Mutating a minibinder against a flowering plant flavin oxidoreductase

The target is an NADH:flavin oxidoreductase/NADH oxidase N-terminal domain-containing protein from Mesangiospermae.

Target sequence: MSNAASATPLLAPYKMGKFDLSHRVVLAPLTRQRSFGNVPQPHAILYYQQRATKGGLLIAEATGVSDTAQGYKDTPGIWTKKQVEAWKPIVDGVHVKGGIFFCQIWHVGRVSNHNFQPNGQAPISSTDKPIKPATRADGIGLAKISTPRRLQTDEIQLVIEDFRVAARNAIEAGKFQYSDILRSKC

Starting binder sequence: SKKVTTYDLDFSDDGSDSVRIIVITDDDGRIVNIVVEPDDDNDDVIAISVIDDGGHFSLILLIRF

Here is the predicted structure of the unmutated complex.
Amino acid sequence: MSNAASATPLLAPYKMGKFDLSHRVVLAPLTRQRSFGNVPQPHAILYYQQRATKGGLLIAEATGVSDTAQGYKDTPGIWTKKQVEAWKPIVDGVHVKGGIFFCQIWHVGRVSNHNFQPNGQAPISSTDKPIKPATRADGIGLAKISTPRRLQTDEIQLVIEDFRVAARNAIEAGKFQYSDILRSKC
Amino acid sequence: SKKVTTYDLDFSDDGSDSVRIIVITDDDGRIVNIVVEPDDDNDDVIAISVIDDGGHFSLILLIRF
Repeated sequence: MSNAASATPLLAPYKMGKFDLSHRVVLAPLTRQRSFGNVPQPHAILYYQQRATKGGLLIAEATGVSDTAQGYKDTPGIWTKKQVEAWKPIVDGVHVKGGIFFCQIWHVGRVSNHNFQPNGQAPISSTDKPIKPATRADGIGLAKISTPRRLQTDEIQLVIEDFRVAARNAIEAGKFQYSDILRSKC
Repeated sequence: SKKVTTYDLDFSDDGSDSVRIIVITDDDGRIVNIVVEPDDDNDDVIAISVIDDGGHFSLILLIRF
């Protein structure tokens, strides 16, 4: 045996906490940059469904908690009703295959720049120190770097509230069963 | 001295799904740490606190759809 990984079959069932996983293959979260206007698009239904397996674990691409949480072109959010409704068929597509699906909610912070912020404002962050230049997530050139504005103490609770709302929205999106709607149509 | 602020984020109306986020700030109001305490019996929420190379704290929550 050349390594220990060959002694543990990836397709064997196992339990992870209360989840009964059919295998250990997990879709790693990737920033796909295909959510025009920060709204998940119908093509994401097939993308995630093609990768779903019964008892398999999928983690969605990074999803913004608010308009200030955006730092890449066409990344999805989950802070509006329109966004939640767009997630519902995507999540249902995974669930009908028995997949286990997690929303990855986050705030991009100082990785953002003025181009992605509401009203062209500075990114907000726990620090006012800018990051080093890096390749843009869309693969086109180096990222524009903005000096972030440090959150005031009273603003921290507002960002935390954005996480709470986004998390509740993710749970709402997962309670939807699109197949029940299709069956109820005459 | 440091200031400790606790946020209990509930994700359901009955409070059954929650996470505790503890934010520690210095006298200038700068965040010096973020600690996340998971619900012991809740696998539907996974929280990750990350410190980047500039000392910037960020938070990722994985929420079960």

All structures and outcomes here come from computation, not from experiment.

Trial 1 is G54D. With it in place, the binder is predicted to outperform the starting design. The glycine, in a binder loop, only grazes target R110, whereas the aspartate lies against that arginine and forms a salt bridge. Binder D53 gives up its own bridge to R110, so the likely benefit is a better placed negative charge. This variant becomes the parent, the design on which further mutations are made.

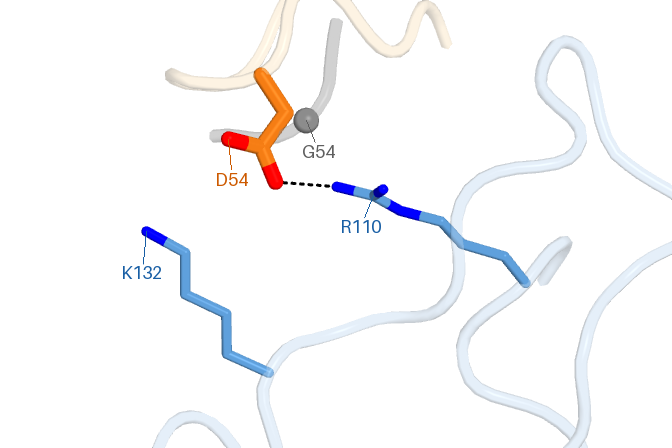
G54D near target R110 and K132, with the old side chain in gray, the new one in orange and target residues in blue. Only one of the repeated predictions is pictured each time, with dashes for its possible hydrogen bonds; only those that persist from model to model count as bonds in the text.

Trial 2 assesses T25F/S58H, and the variant is predicted to bind less strongly than the parent. On the binder's second strand, T25 hardly reaches target I156, while the phenylalanine rests on both T153 and I156 of a target helix. On the fifth strand, S58 has no lasting contact, and the histidine merely brushes target H107 and V108. These contacts do not explain the decline, and neither mutation can be blamed alone. The pair is dropped.

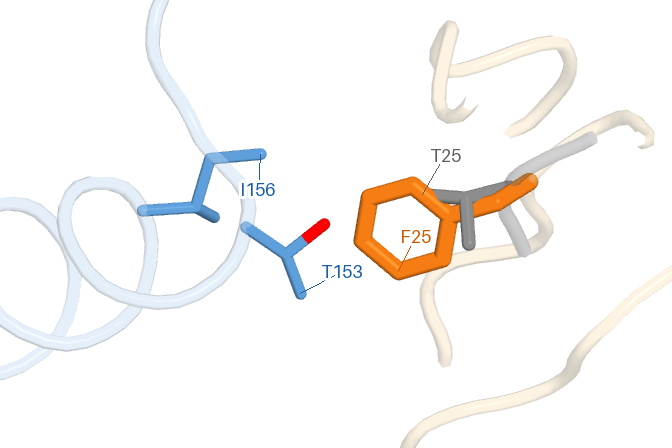
T25F with target T153 and I156.

In trial 3, the computed verdict on Y7T/I48V is reduced binding. On the binder's first strand, Y7 lies across target Q157 and I160; threonine still touches I160 and hydrogen bonds to Q157. On the fourth strand, I48 contacts target P13, which valine no longer reaches. Both side chains shrink, so lost packing at either site could be the cost. The parent stays.

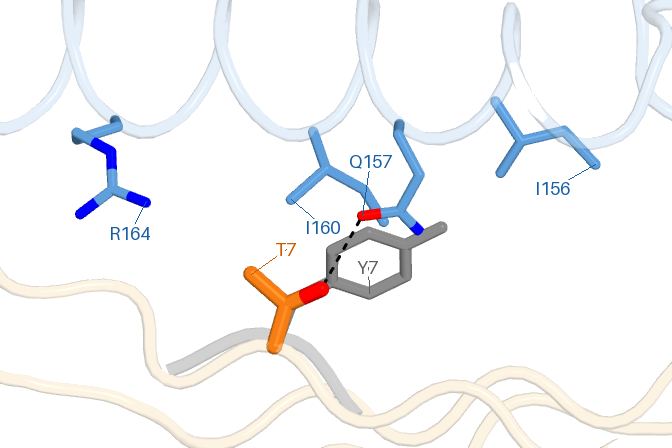
Y7T with target I156, Q157, I160 and R164.

Trial 4 is the L9I mutant, and its predicted binding is diminished. Either residue at this first-strand position sits against target I160 and R164. The differences lie nearby: binder F11 trades target R164 for I171, and binder D17 loses I171. Branching closer to the backbone may unsettle the fit along this helix. Leucine is kept.

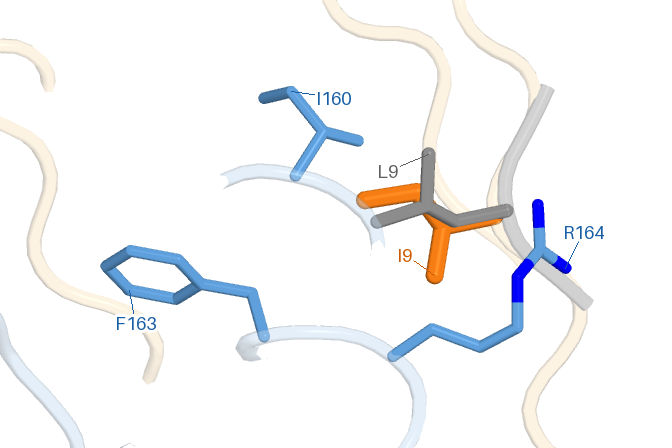
L9I with target I160, F163 and R164.

Trial 5 is D13Q/D54V, which versus the parent is expected to bind worse. Both aspartates sit in binder loops and form salt bridges, D13 with target R168 and D54 with target R110. Neither replacement keeps a stable contact, and the backbone hydrogen bond from binder S12 to R168 goes too. Losing the charge pairs is the probable cause, though their shares cannot be separated. Both aspartates remain.

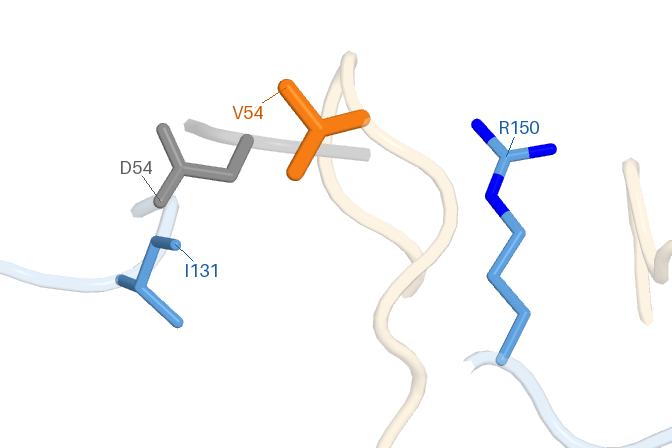
D54V with target I131 and R150, the old binder superposed on the new pose.

What I48Q does to predicted binding, in trial 6, is leave it about as it is. The binder's fourth-strand isoleucine touches target P13, and the glutamine leans on target M16 instead, while binder S12 again loses its bond to target R168. The position seems to tolerate a polar side chain long enough to find a partner. Without a gain, the mutation is not carried forward.

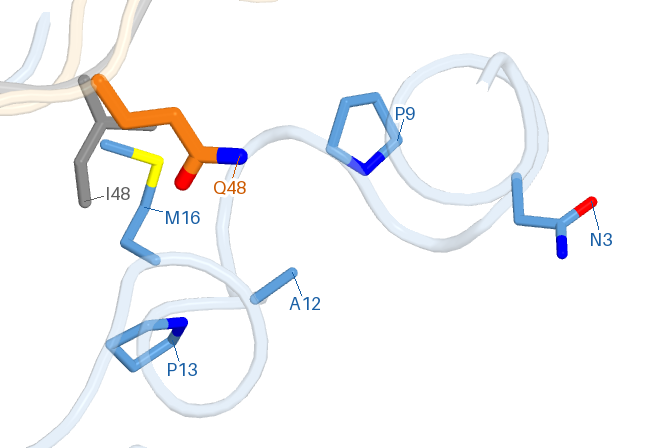
I48Q with target residues including A12, P13 and M16.

With D44R/F65I in place for trial 7, the binder is predicted to underperform the parent. The binder's terminal F65 fills a largely hydrophobic pocket formed by target W87, V91, F101, F102, C103, A170 and A173. Isoleucine keeps the backbone pairing with F101 and adds a backbone hydrogen bond to target H95, but loses W87, F102 and A173. Binder loop residue D44 only skims target F102, whereas the arginine lies on target I171. An underfilled pocket is a plausible explanation, although the charge reversal may also matter. Neither mutation is kept.

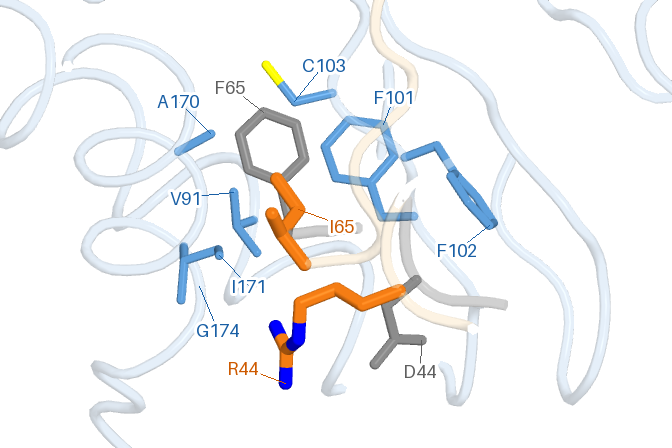
F65I and D44R with target V91, F101, F102, C103, A170, I171 and G174.

Trial 8 assesses D54L, and in the model this variant binds less strongly than the parent. Leucine resembles aspartate in shape but has no charge, and the binder loop position loses both its salt bridge and its packing with target R110. Together with the glycine and valine results, this suggests that position 54 contributes through charge more than bulk. D54 stays.

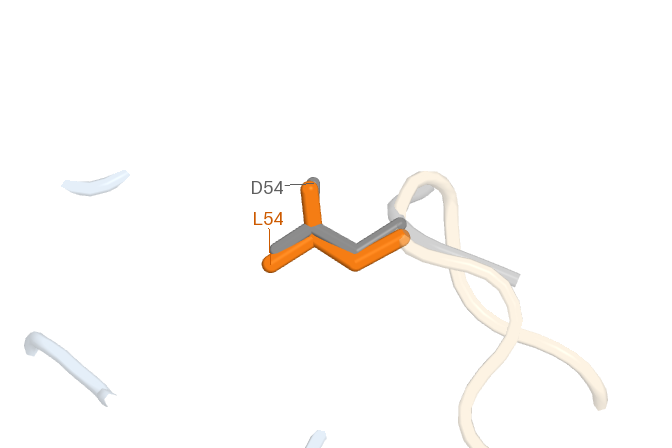
D54L, the old binder superposed on the new pose, with no target residue near enough to draw.

For trial 9, the predicted verdict on I31Y is greatly reduced binding. Binder I31, in a loop, touches both target S126 and I156; tyrosine retains only S126. The compact aliphatic side chain appears to fit between a target loop and helix in a way that the longer, more polar ring cannot. The parent is unchanged.

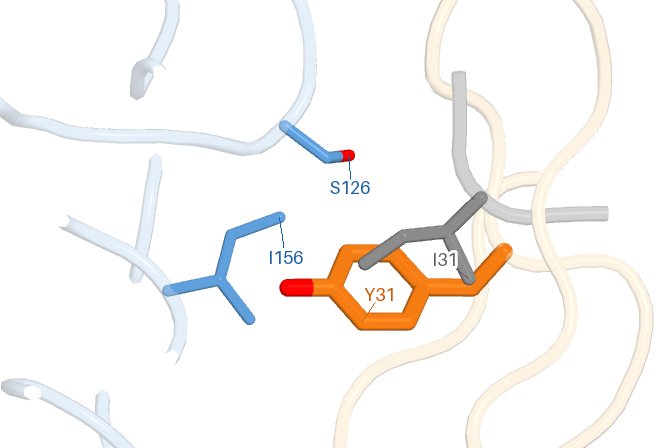
I31Y with target S126 and I156, the old binder superposed on the new pose.

Trial 10 is the T25F/F57A mutant, and its predicted binding is enhanced. As in trial 2, binder F25 covers target T153 and I156, where threonine made only a glancing contact. On the fifth strand, binder residue 57 hydrogen bonds to target S126 through its backbone, so alanine preserves the interaction. Nearby, binder G55 gains a backbone hydrogen bond to S126, and binder D54 gains one to target T127 while settling against target K129. Removing the ring may let this turn sit closer, but neither mutation is tested alone. The contrast with trial 2 shows that what accompanies F25 matters. Both mutations join G54D in the new parent.

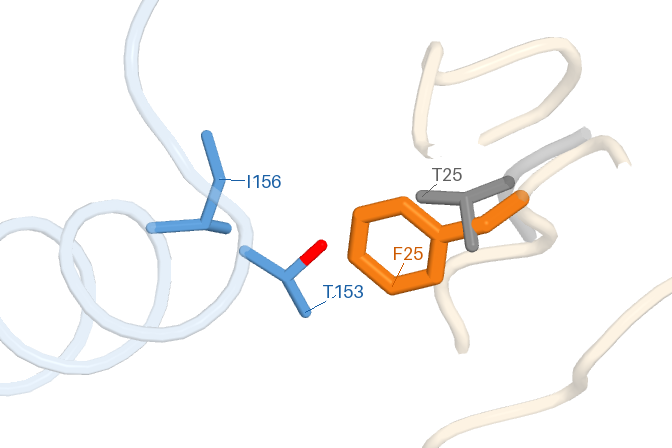
T25F beside target T153 and I156.

Trial 11 is D40E, which versus the parent is predicted to bind far worse. The aspartate, in a binder loop, has no persistent target contact, and glutamate just reaches target K18. Its neighbours change more: binder D43 loses its contact with target G17 and its hydrogen bond to the K18 backbone, and binder I46 moves from target M16 to F19. One extra methylene apparently disturbs how this region sits on the target loop. D40 is retained.

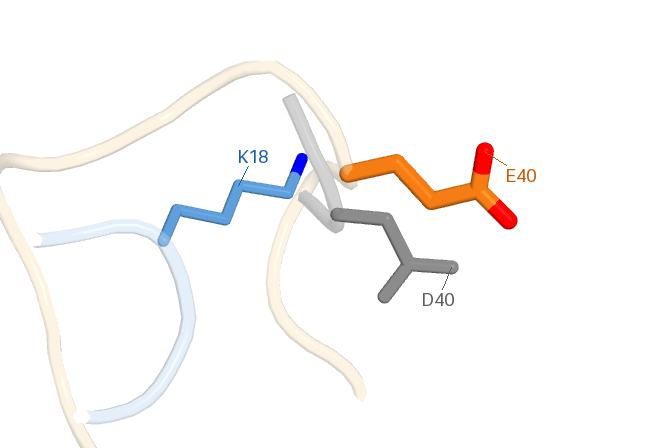
D40E with target K18.

What F11V/D44N does to modelled binding, in trial 12, is weaken it sharply. Binder loop residue F11 lies on target R164 and A167, while valine contacts A167 and I171. Along the same helix, binder D17 loses target I171 and binder I21 loses target I160. At binder position 44, faint contacts with target F19 and F102 dwindle to F102 alone. Poorer packing on the helix is a reasonable suspect, but the lost charge cannot be excluded. Both mutations are discarded.

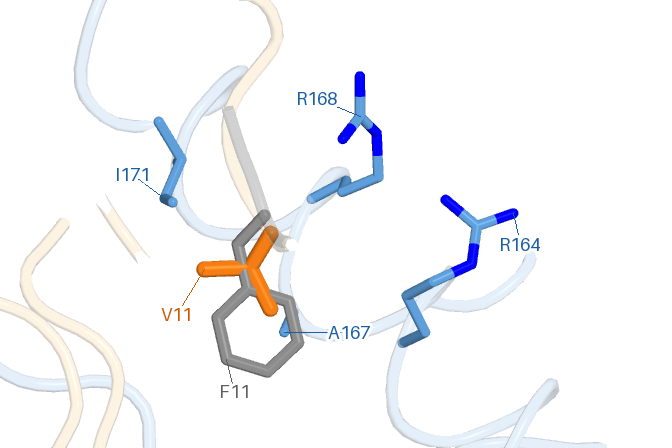
F11V with target R164, A167, R168 and I171.

With F65Q in place for trial 13, the binder is expected to underperform the parent. The terminal glutamine keeps the backbone hydrogen bonds to target H95 and F101 and adds a bond to the backbone of target A170. However, it gives up the ring's packing against target W87, F101, F102 and A173. The new bond presumably cannot repay putting an amide in a hydrophobic pocket. This single mutation supports the reading of trial 7, and F65 stays.

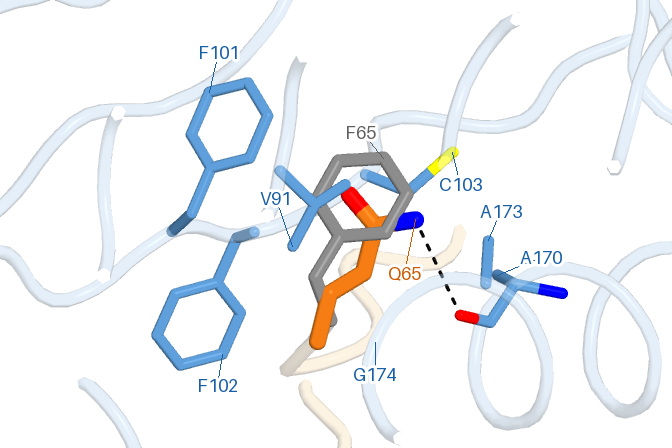
F65Q with target V91, F101, F102, C103, A170, A173 and G174.

Trial 14 assesses L9I/F25T, and the variant is computed to bind less strongly than the parent. Binder I9 keeps leucine's contacts with target I160 and R164, while restoring threonine at binder position 25 loses target T153 and most of the contact with I156. Binder G29 also loses its backbone hydrogen bond to target R150. This fits a useful role for F25 without establishing one, since L9I alone was already unfavorable on the earlier parent. Neither mutation is adopted.

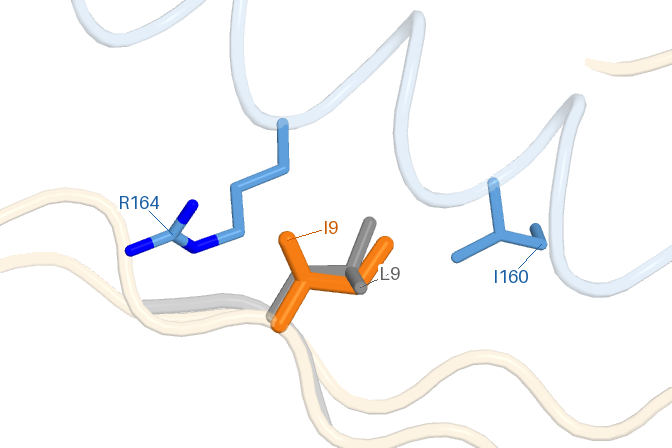
L9I with target I160 and R164.

In trial 15, the computed verdict on Y7F/L59Y is greatly reduced binding. Binder F7 preserves the tyrosine's contacts with target Q157 and I160. On the binder's fifth strand, L59 nestles against target F163, whereas tyrosine loses that partner and only grazes target W106. Binder D28 and G29 also lose their backbone hydrogen bonds to target R150. The contacts point toward a poor fit at position 59, though the pairing leaves that unproven. The parent stands.

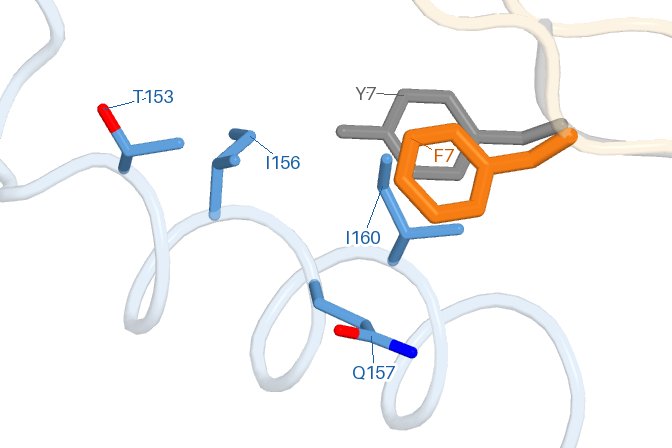
Y7F with target T153, I156, Q157 and I160.

The best design overall is that of trial 10, carrying T25F/G54D/F57A. It is predicted to bind far better than the starting design, and its interface is modelled with confidence.

Final binder sequence: SKKVTTYDLDFSDDGSDSVRIIVIFDDDGRIVNIVVEPDDDNDDVIAISVIDDDGHASLILLIRF

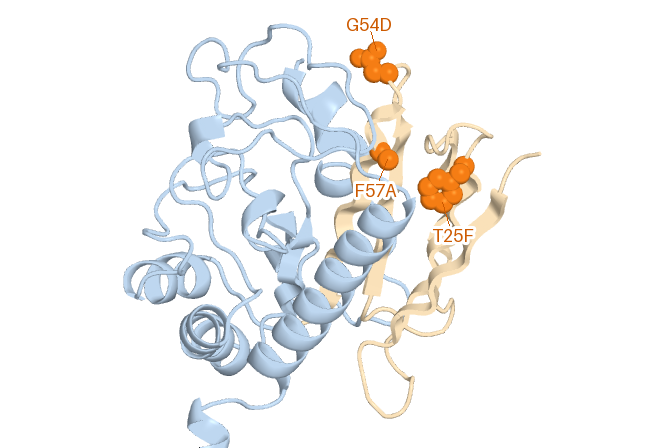
The whole final complex, with the target in pale blue, the binder in pale orange and the side chains that differ from the start as orange spheres.

Against this target, the predictions favor a binder strand that pairs with the target's own: the backbones of binder L61, I63 and F65 bond to target I105, C103 and F101. Around that pairing they favor well-fitted hydrophobic side chains, most clearly phenylalanine at binder position 65, isoleucine at 31 and leucine at 9. Binder Y7, F11, F25 and L59 cover the target helix running from T153 past A167, although support for them, and for a small residue at 57, comes only from paired mutations. At the edges, the preference is for acidic binder residues facing target arginines, D54 at R110 and probably D13 at R168. Binder position 48 tolerates glutamine. The predictions disfavor neutralizing position 54, replacing the ring at 65 with a smaller or polar group, and putting tyrosine at 31 or possibly 59. They also caution against conservative-looking swaps such as L9I and D40E, which appear to disturb their neighbours' contacts.